Researcher: The target is a bacterial protein containing a type IV Mrr restriction endonuclease domain: MAERLRSWIVEVLEHHRPLLAVAVRQRAKFEGWLKFELAVYAEEHGATGVEVETASDLGSRSDLSFNYDGKRYDIELKTCNTNYRMSGVLDCTRPITKNIASVVIDGKKLRQCSGDGIVAFCLFPVKAGDGQWIDYLNRIGSELGVSLSEREHTSRVTVPVRDGHRADIVVATFIVKGAGAAVASATVVGP

The starting design is a 65-residue minibinder: DLEELRDAIFSAYEESLARVSPAEFVEFFRAFFESLIENNPNDPAKRRAYAELFDEIAARIRRRQ

Computed backbone of the complex, before any changes:
Amino acid sequence: MAERLRSWIVEVLEHHRPLLAVAVRQRAKFEGWLKFELAVYAEEHGATGVEVETASDLGSRSDLSFNYDGKRYDIELKTCNTNYRMSGVLDCTRPITKNIASVVIDGKKLRQCSGDGIVAFCLFPVKAGDGQWIDYLNRIGSELGVSLSEREHTSRVTVPVRDGHRADIVVATFIVKGAGAAVASATVVGP
Amino acid sequence: DLEELRDAIFSAYEESLARVSPAEFVEFFRAFFESLIENNPNDPAKRRAYAELFDEIAARIRRRQ
């Protein structure tokens, strides 16, 4: 399911490249938009009982949940900025460590839900050919006690940002609860 | 950025019309526009332009239901 969800996110993002060009240039938080677009896409592609967390929820529910092939899935979705300086993109000084912590919190929350739990996040901007962001994926995996790799758990969407410059959005999805959870060599999971 | 953003949002709305209400579609973009404004703390003209664009989009979408 995580791989299917990742392909759905990639399709939604690729269909909306003009919007994403502005979002990436301005480092906009587009998870609210993506959550609703992904809910619509999932329903069109065989998901049932699709539910979306509203802005009024106080973090007690998953961002998105649905049934697919007789199983219930709970998804936490984040759009995470890097602080990488990039031509055509608004400068950012905020540390990326808060984004890492936020994703880890979501993963731990999902382990307490009744359905199978999937973490999804979009990391941007990332420069083409740059592997610096992989350290963040590894830290998330270590904190959650799951084995994550670029090859198995990520995809890229390339977005034109300005004047021939391009930026990548890295889409990552992985199961933290249920069948097919990517459990690495067991590591101590923090409290 | 304003014209490009306006065109992109209305293109997205036209494709999603049958699946979401106007009120739901506007809610998709509230945090989006809030972050655009927050990320430009030293540019009052840009902050105002994004706020006005959000209001314009919301008004136009409600009229088209």

Where does it sit?

Modeller: Its first two helices lie across a largely helical site, with nonpolar target residues such as L19, V22, W33 and F36 bordered by charged ones and a loop spanning R27 to F30. All structures and binding effects here are computed, not measured. Each mutant is compared with the baseline, the best design so far.

Researcher: Say we engineer A12I into the binder's first helix, where alanine only grazes target H16. Gain, loss or no real change?

Modeller: A predicted gain, so it becomes the baseline. Isoleucine packs against target H16, L19 and W33, probably filling nonpolar space that alanine leaves empty.

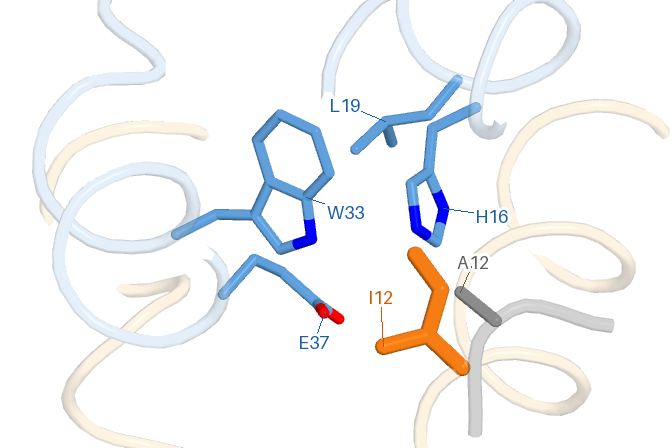
A12I near target H16, L19 and W33, with the old side chain gray, the new one orange and target residues blue. Each close-up shows one of several predicted models, with close polar atoms joined by dashes; some don't hold up in repeat predictions, and the text doesn't count them.

Researcher: Binder F28, in the second helix, rests on target F36 and shares a backbone hydrogen bond with W33. Binder Y50, in the third, brushes target Q26. Do F28Y and Y50L together weaken binding?

Modeller: Yes, the prediction is weaker. Tyrosine keeps those contacts and adds target G32. Leucine loses touch, while binder K46 hydrogen-bonds to target Q26. Neither change can be singled out.

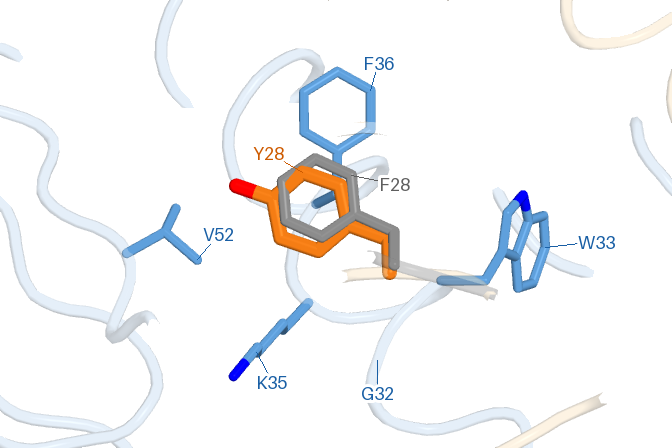
F28Y near target G32, W33 and F36.

Researcher: I'm deciding whether to order F32I. This second-helix ring lies against target L19, A23, A28 and F30. Better or worse?

Modeller: Worse; predicted binding drops. Isoleucine keeps target L19 and F30 but trades both alanines for W33, which binder I12 stops touching. Branching close to the backbone may fit poorly here.

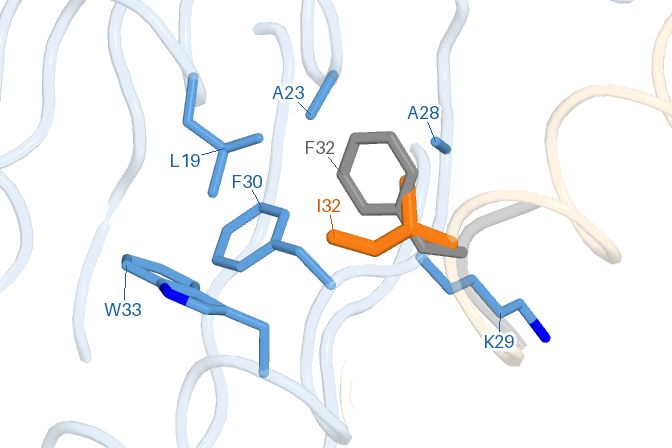
F32I near target L19, A23, A28, F30 and W33.

Researcher: Binder L5, early in the first helix, packs against target V22. Is binding preserved with L5A?

Modeller: No, it's reduced in the model. Alanine scarcely reaches that valine, presumably burying less nonpolar surface.

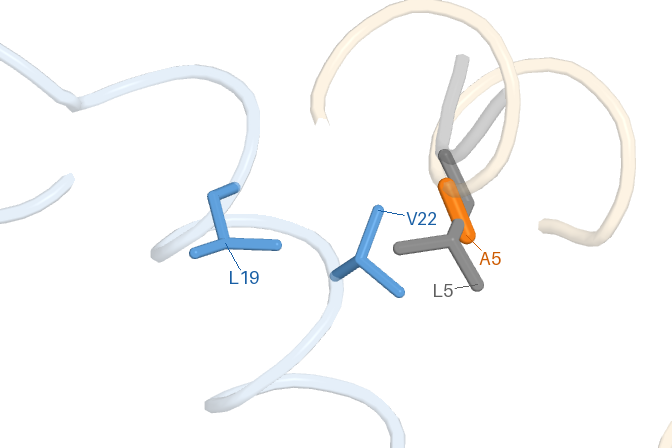
L5A near target L19 and V22.

Researcher: Binder S16, on the first helix, touches target F36. Estimate whether S16R improves, impairs or maintains binding.

Modeller: It's predicted to improve, and we carry it forward. Arginine forms a salt bridge with target E37 and lies against V40. Its long stem and positive tip seem to suit this partly nonpolar, partly acidic patch.

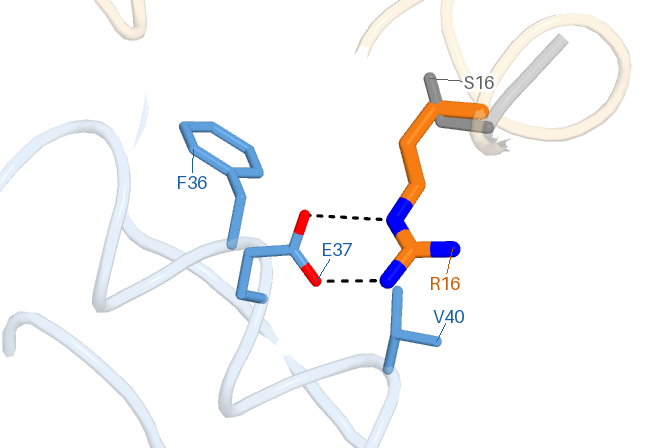
S16R near target F36, E37 and V40.

Researcher: Besides its packing, binder F32 has a backbone hydrogen bond to target K29. Further along that helix, N39 hydrogen-bonds to target R94 and the backbone of Q26 and R27. Hypothetically, would F32L with N39S be worse or better?

Modeller: Far worse, by prediction. Leucine retains only target L19 and F30, and the shorter serine only the Q26 bond. Either loss could contribute.

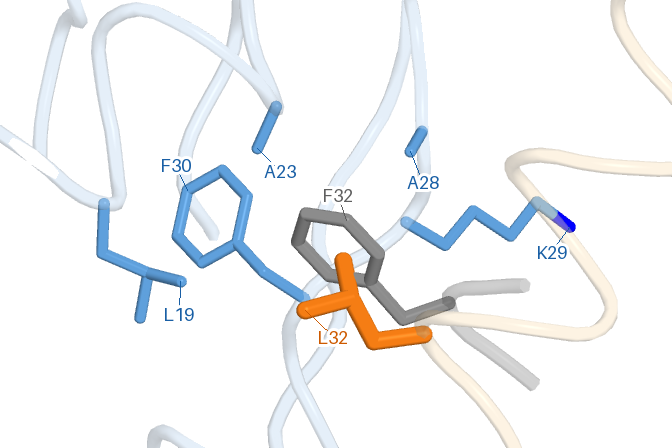
F32L near target L19, A23, A28 and F30.

Researcher: On the first helix, binder R16 pairs with target E37 and touches V40, while R19 pairs with target E43. Say we introduce R16I and R19G. Gain or loss?

Modeller: A large predicted loss. Isoleucine touches target F36, glycine makes no lasting contact, and both salt bridges disappear. Glycine may also loosen the helix.

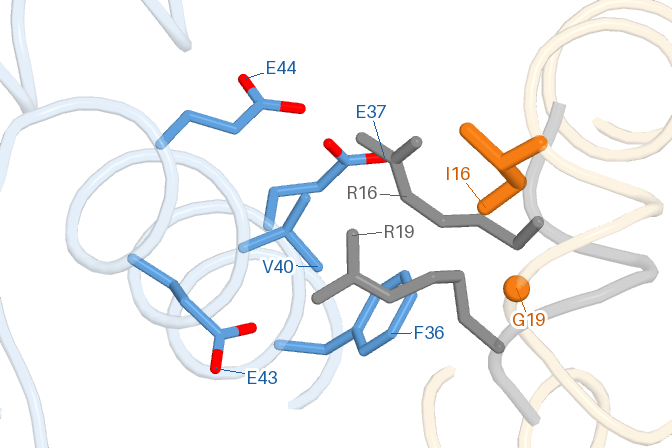
R16I and R19G near target F36, E37, V40 and E43.

Researcher: Binder L17, in the first helix, has no consistent target contact. L36, in the second, sits against target Q26 and A28. Do L17K and L36I make a weaker binder?

Modeller: No, a stronger one is predicted, and both join the baseline. Lysine stays off the target and isoleucine keeps leucine's partners. Binder R16 and V20 gain target F36, while binder F28 exchanges packing on target W33 for G32. The helices may settle differently, but neither change alone earns the credit.

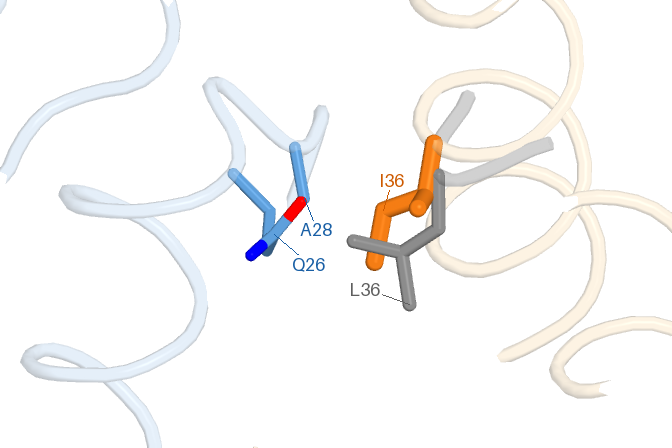
L36I near target Q26 and A28.

Researcher: Binder F28 now touches target G32 and F36, with its backbone bond to W33. D55, in the third helix, is off the interface. Should I expect better or worse from F28I with D55E?

Modeller: Neither; the prediction is about the same, so the baseline stays. Isoleucine keeps the bond and packs against target W33 and F36, perhaps standing in for the ring. Glutamate makes no lasting contact, and binder F32 loses its bond to target K29.

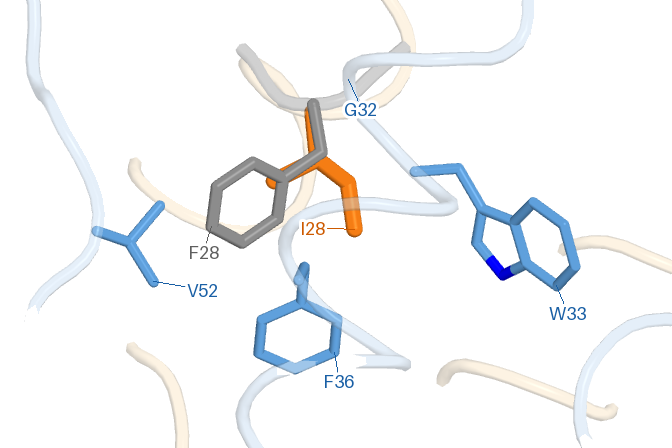
F28I near target G32, W33 and F36.

Researcher: Is binding preserved if F28I comes with P41R, at a binder loop position that doesn't engage the target?

Modeller: Yes, essentially preserved in the model. Isoleucine behaves as before and arginine finds no partner. Binder N39 loses its bond to target R94, with no evident net cost.

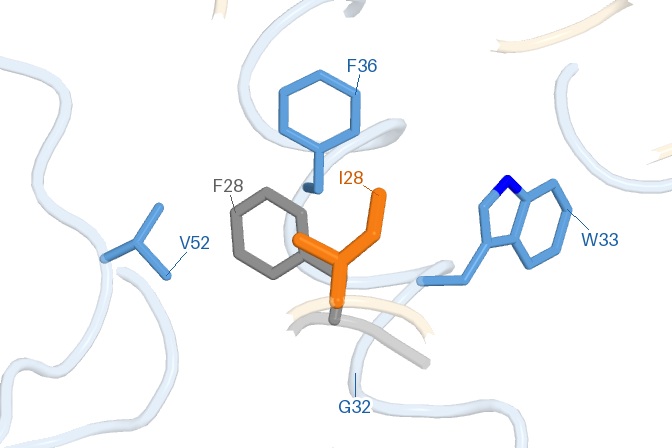
F28I beside target G32, W33, F36 and V52.

Researcher: Binder I12 touches target H16, L19 and W33, whereas K17 has no regular partner. Estimate the effect of reverting both, I12A and K17L.

Modeller: They're predicted to impair binding severely. Neither new residue holds a target contact. Given the earlier gain from A12I alone, lost packing is a likely cause, though K17L may contribute.

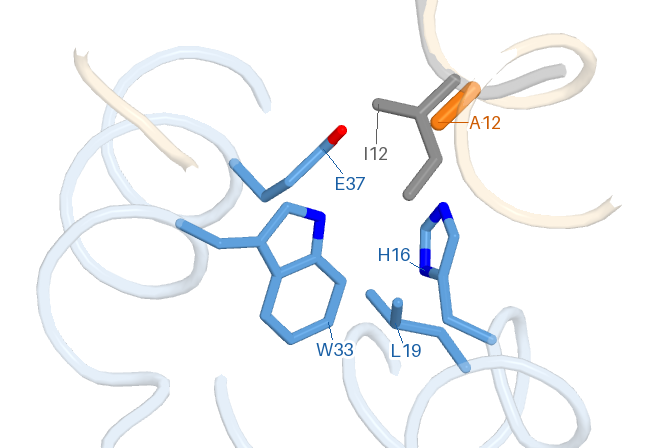
I12A near target H16, L19 and W33.

Researcher: Binder R19 lies against target V40 and pairs with E43. Would R19N be worse or better?

Modeller: Neither, in the prediction. Asparagine gives up both and touches target F36. That salt bridge looks dispensable, so the earlier double arginine replacement more likely suffers from R16I, the glycine or their combination.

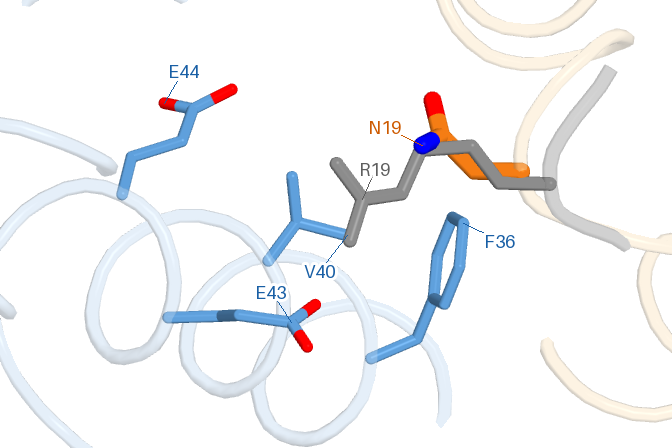
R19N near target F36, V40 and E43.

Researcher: Say we make F32L alone, replacing the ring against target L19, A23, A28 and F30. Gain, loss or no real change?

Modeller: No real change is predicted. Leucine keeps only target A28 and F30, so the contacts don't explain why it fares better than isoleucine. This points toward N39S, or the combination, in the earlier pair, although the baseline has since changed.

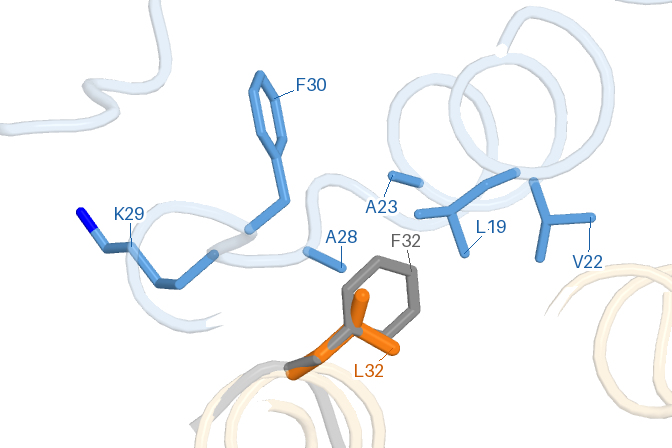
F32L near target L19, A23, A28 and F30.

Researcher: Does F28I weaken binding alongside E52D, a third-helix binder position with no stable target contact?

Modeller: No, modelled binding is about unchanged. Isoleucine again covers target W33 and F36, aspartate stays clear, and binder F32 loses its bond to target K29. An aromatic ring seems optional at binder position 28.

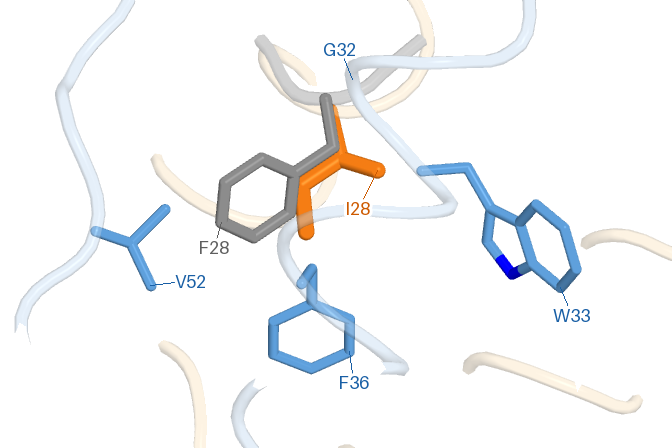
F28I near target W33, F36 and V52.

Researcher: I'm considering P41R by itself, replacing that unengaged loop proline. Better or worse than the baseline?

Modeller: About the same, by prediction. Arginine comes near the like-charged target R94, but the flexible side chain may escape much repulsion.

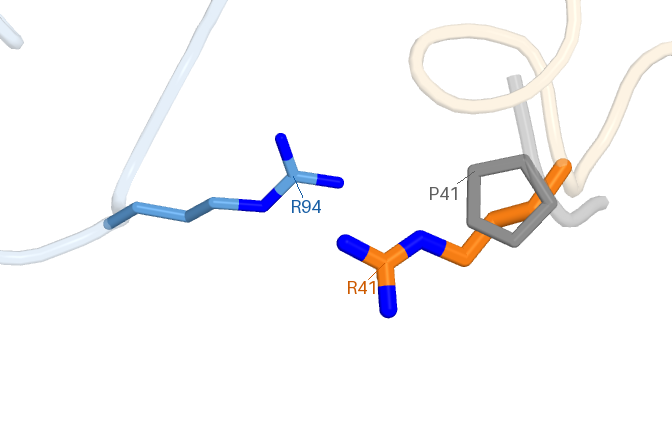
P41R near target R94.

Researcher: Binder I9, in the first helix, skims target L19. S35, in the second, touches target K29 and hydrogen-bonds to its backbone. Is binding preserved with I9R and S35D?

Modeller: No, it's predicted to fall sharply, and the binder shifts position. Arginine makes a backbone hydrogen bond with target H16, while aspartate keeps the K29 bond and touches A28. Despite new packing elsewhere, binder A8 leaves target P18 and L19, and binder I12 leaves target H16. Either new charge might unsettle the fit.

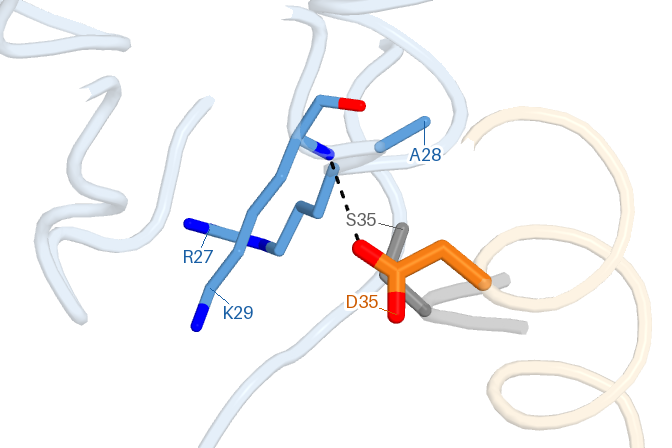
S35D near target R27, A28 and K29.

Researcher: Binder F29, in the second helix, packs against target L19 and W33. Estimate whether F29V improves, impairs or maintains binding.

Modeller: It's predicted to impair it greatly. Valine holds neither contact, and neighbouring binder F28 loses target F36 and the backbone bond to W33. The large ring probably both fills this space and positions its neighbour.

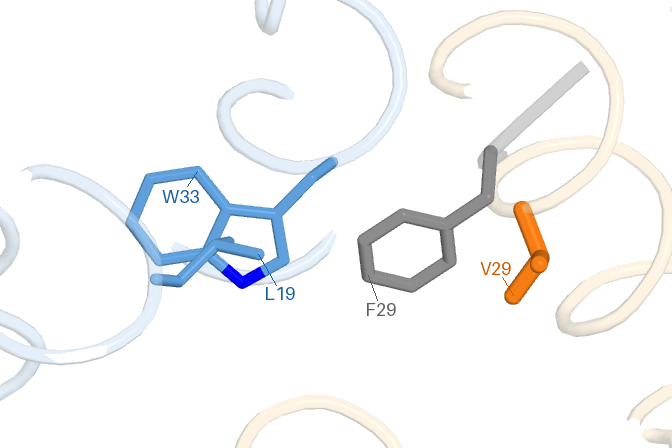
F29V near target L19 and W33.

Researcher: Hypothetically, would I9V, shortening the binder side chain that skims target L19, be worse or better?

Modeller: Neither, according to the model. Valine grazes the same leucine, so the missing carbon probably contributes little. Binder F28 adds target K35 and V52 without clear benefit.

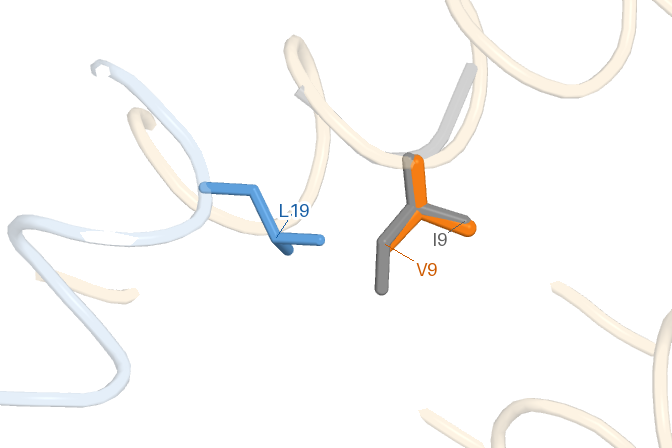
I9V near target L19.

Researcher: Which design comes out best?

Modeller: The one carrying A12I, S16R, L17K and L36I, predicted to bind far better than the start: DLEELRDAIFSIYEERKARVSPAEFVEFFRAFFESIIENNPNDPAKRRAYAELFDEIAARIRRRQ

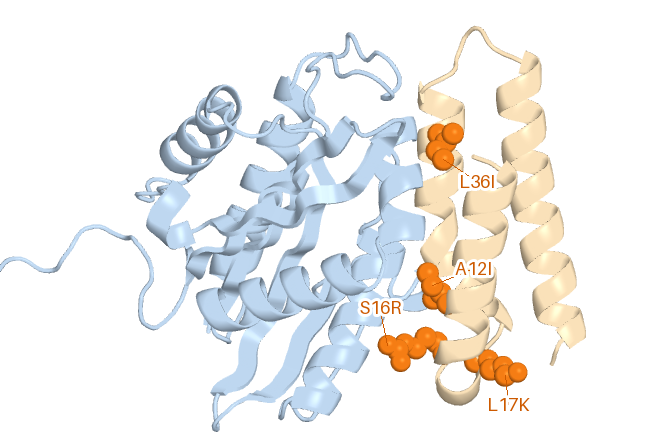
The final complex, with the target pale blue, the binder pale orange and side chains that differ from the start as orange spheres.

Researcher: What does this target want from a binder?

Modeller: The predictions favor substantial nonpolar side chains at the centre: binder I12 and F29 against target L19 and W33, with binder L5 covering target V22. Binder position 32 accepts phenylalanine or leucine, and position 28 phenylalanine or isoleucine. Around that centre, they favor binder R16 reaching target E37, K17 and I36 as a pair, and, less certainly, binder N39 bonding to the target loop. Binder positions 19 and 41 look more forgiving.

They disfavor small side chains at binder positions 5, 12 and 29, and isoleucine at 32. Also avoid the pairs F28Y with Y50L, F32L with N39S, R16I with R19G, and I9R with S35D, although the blame within each remains uncertain.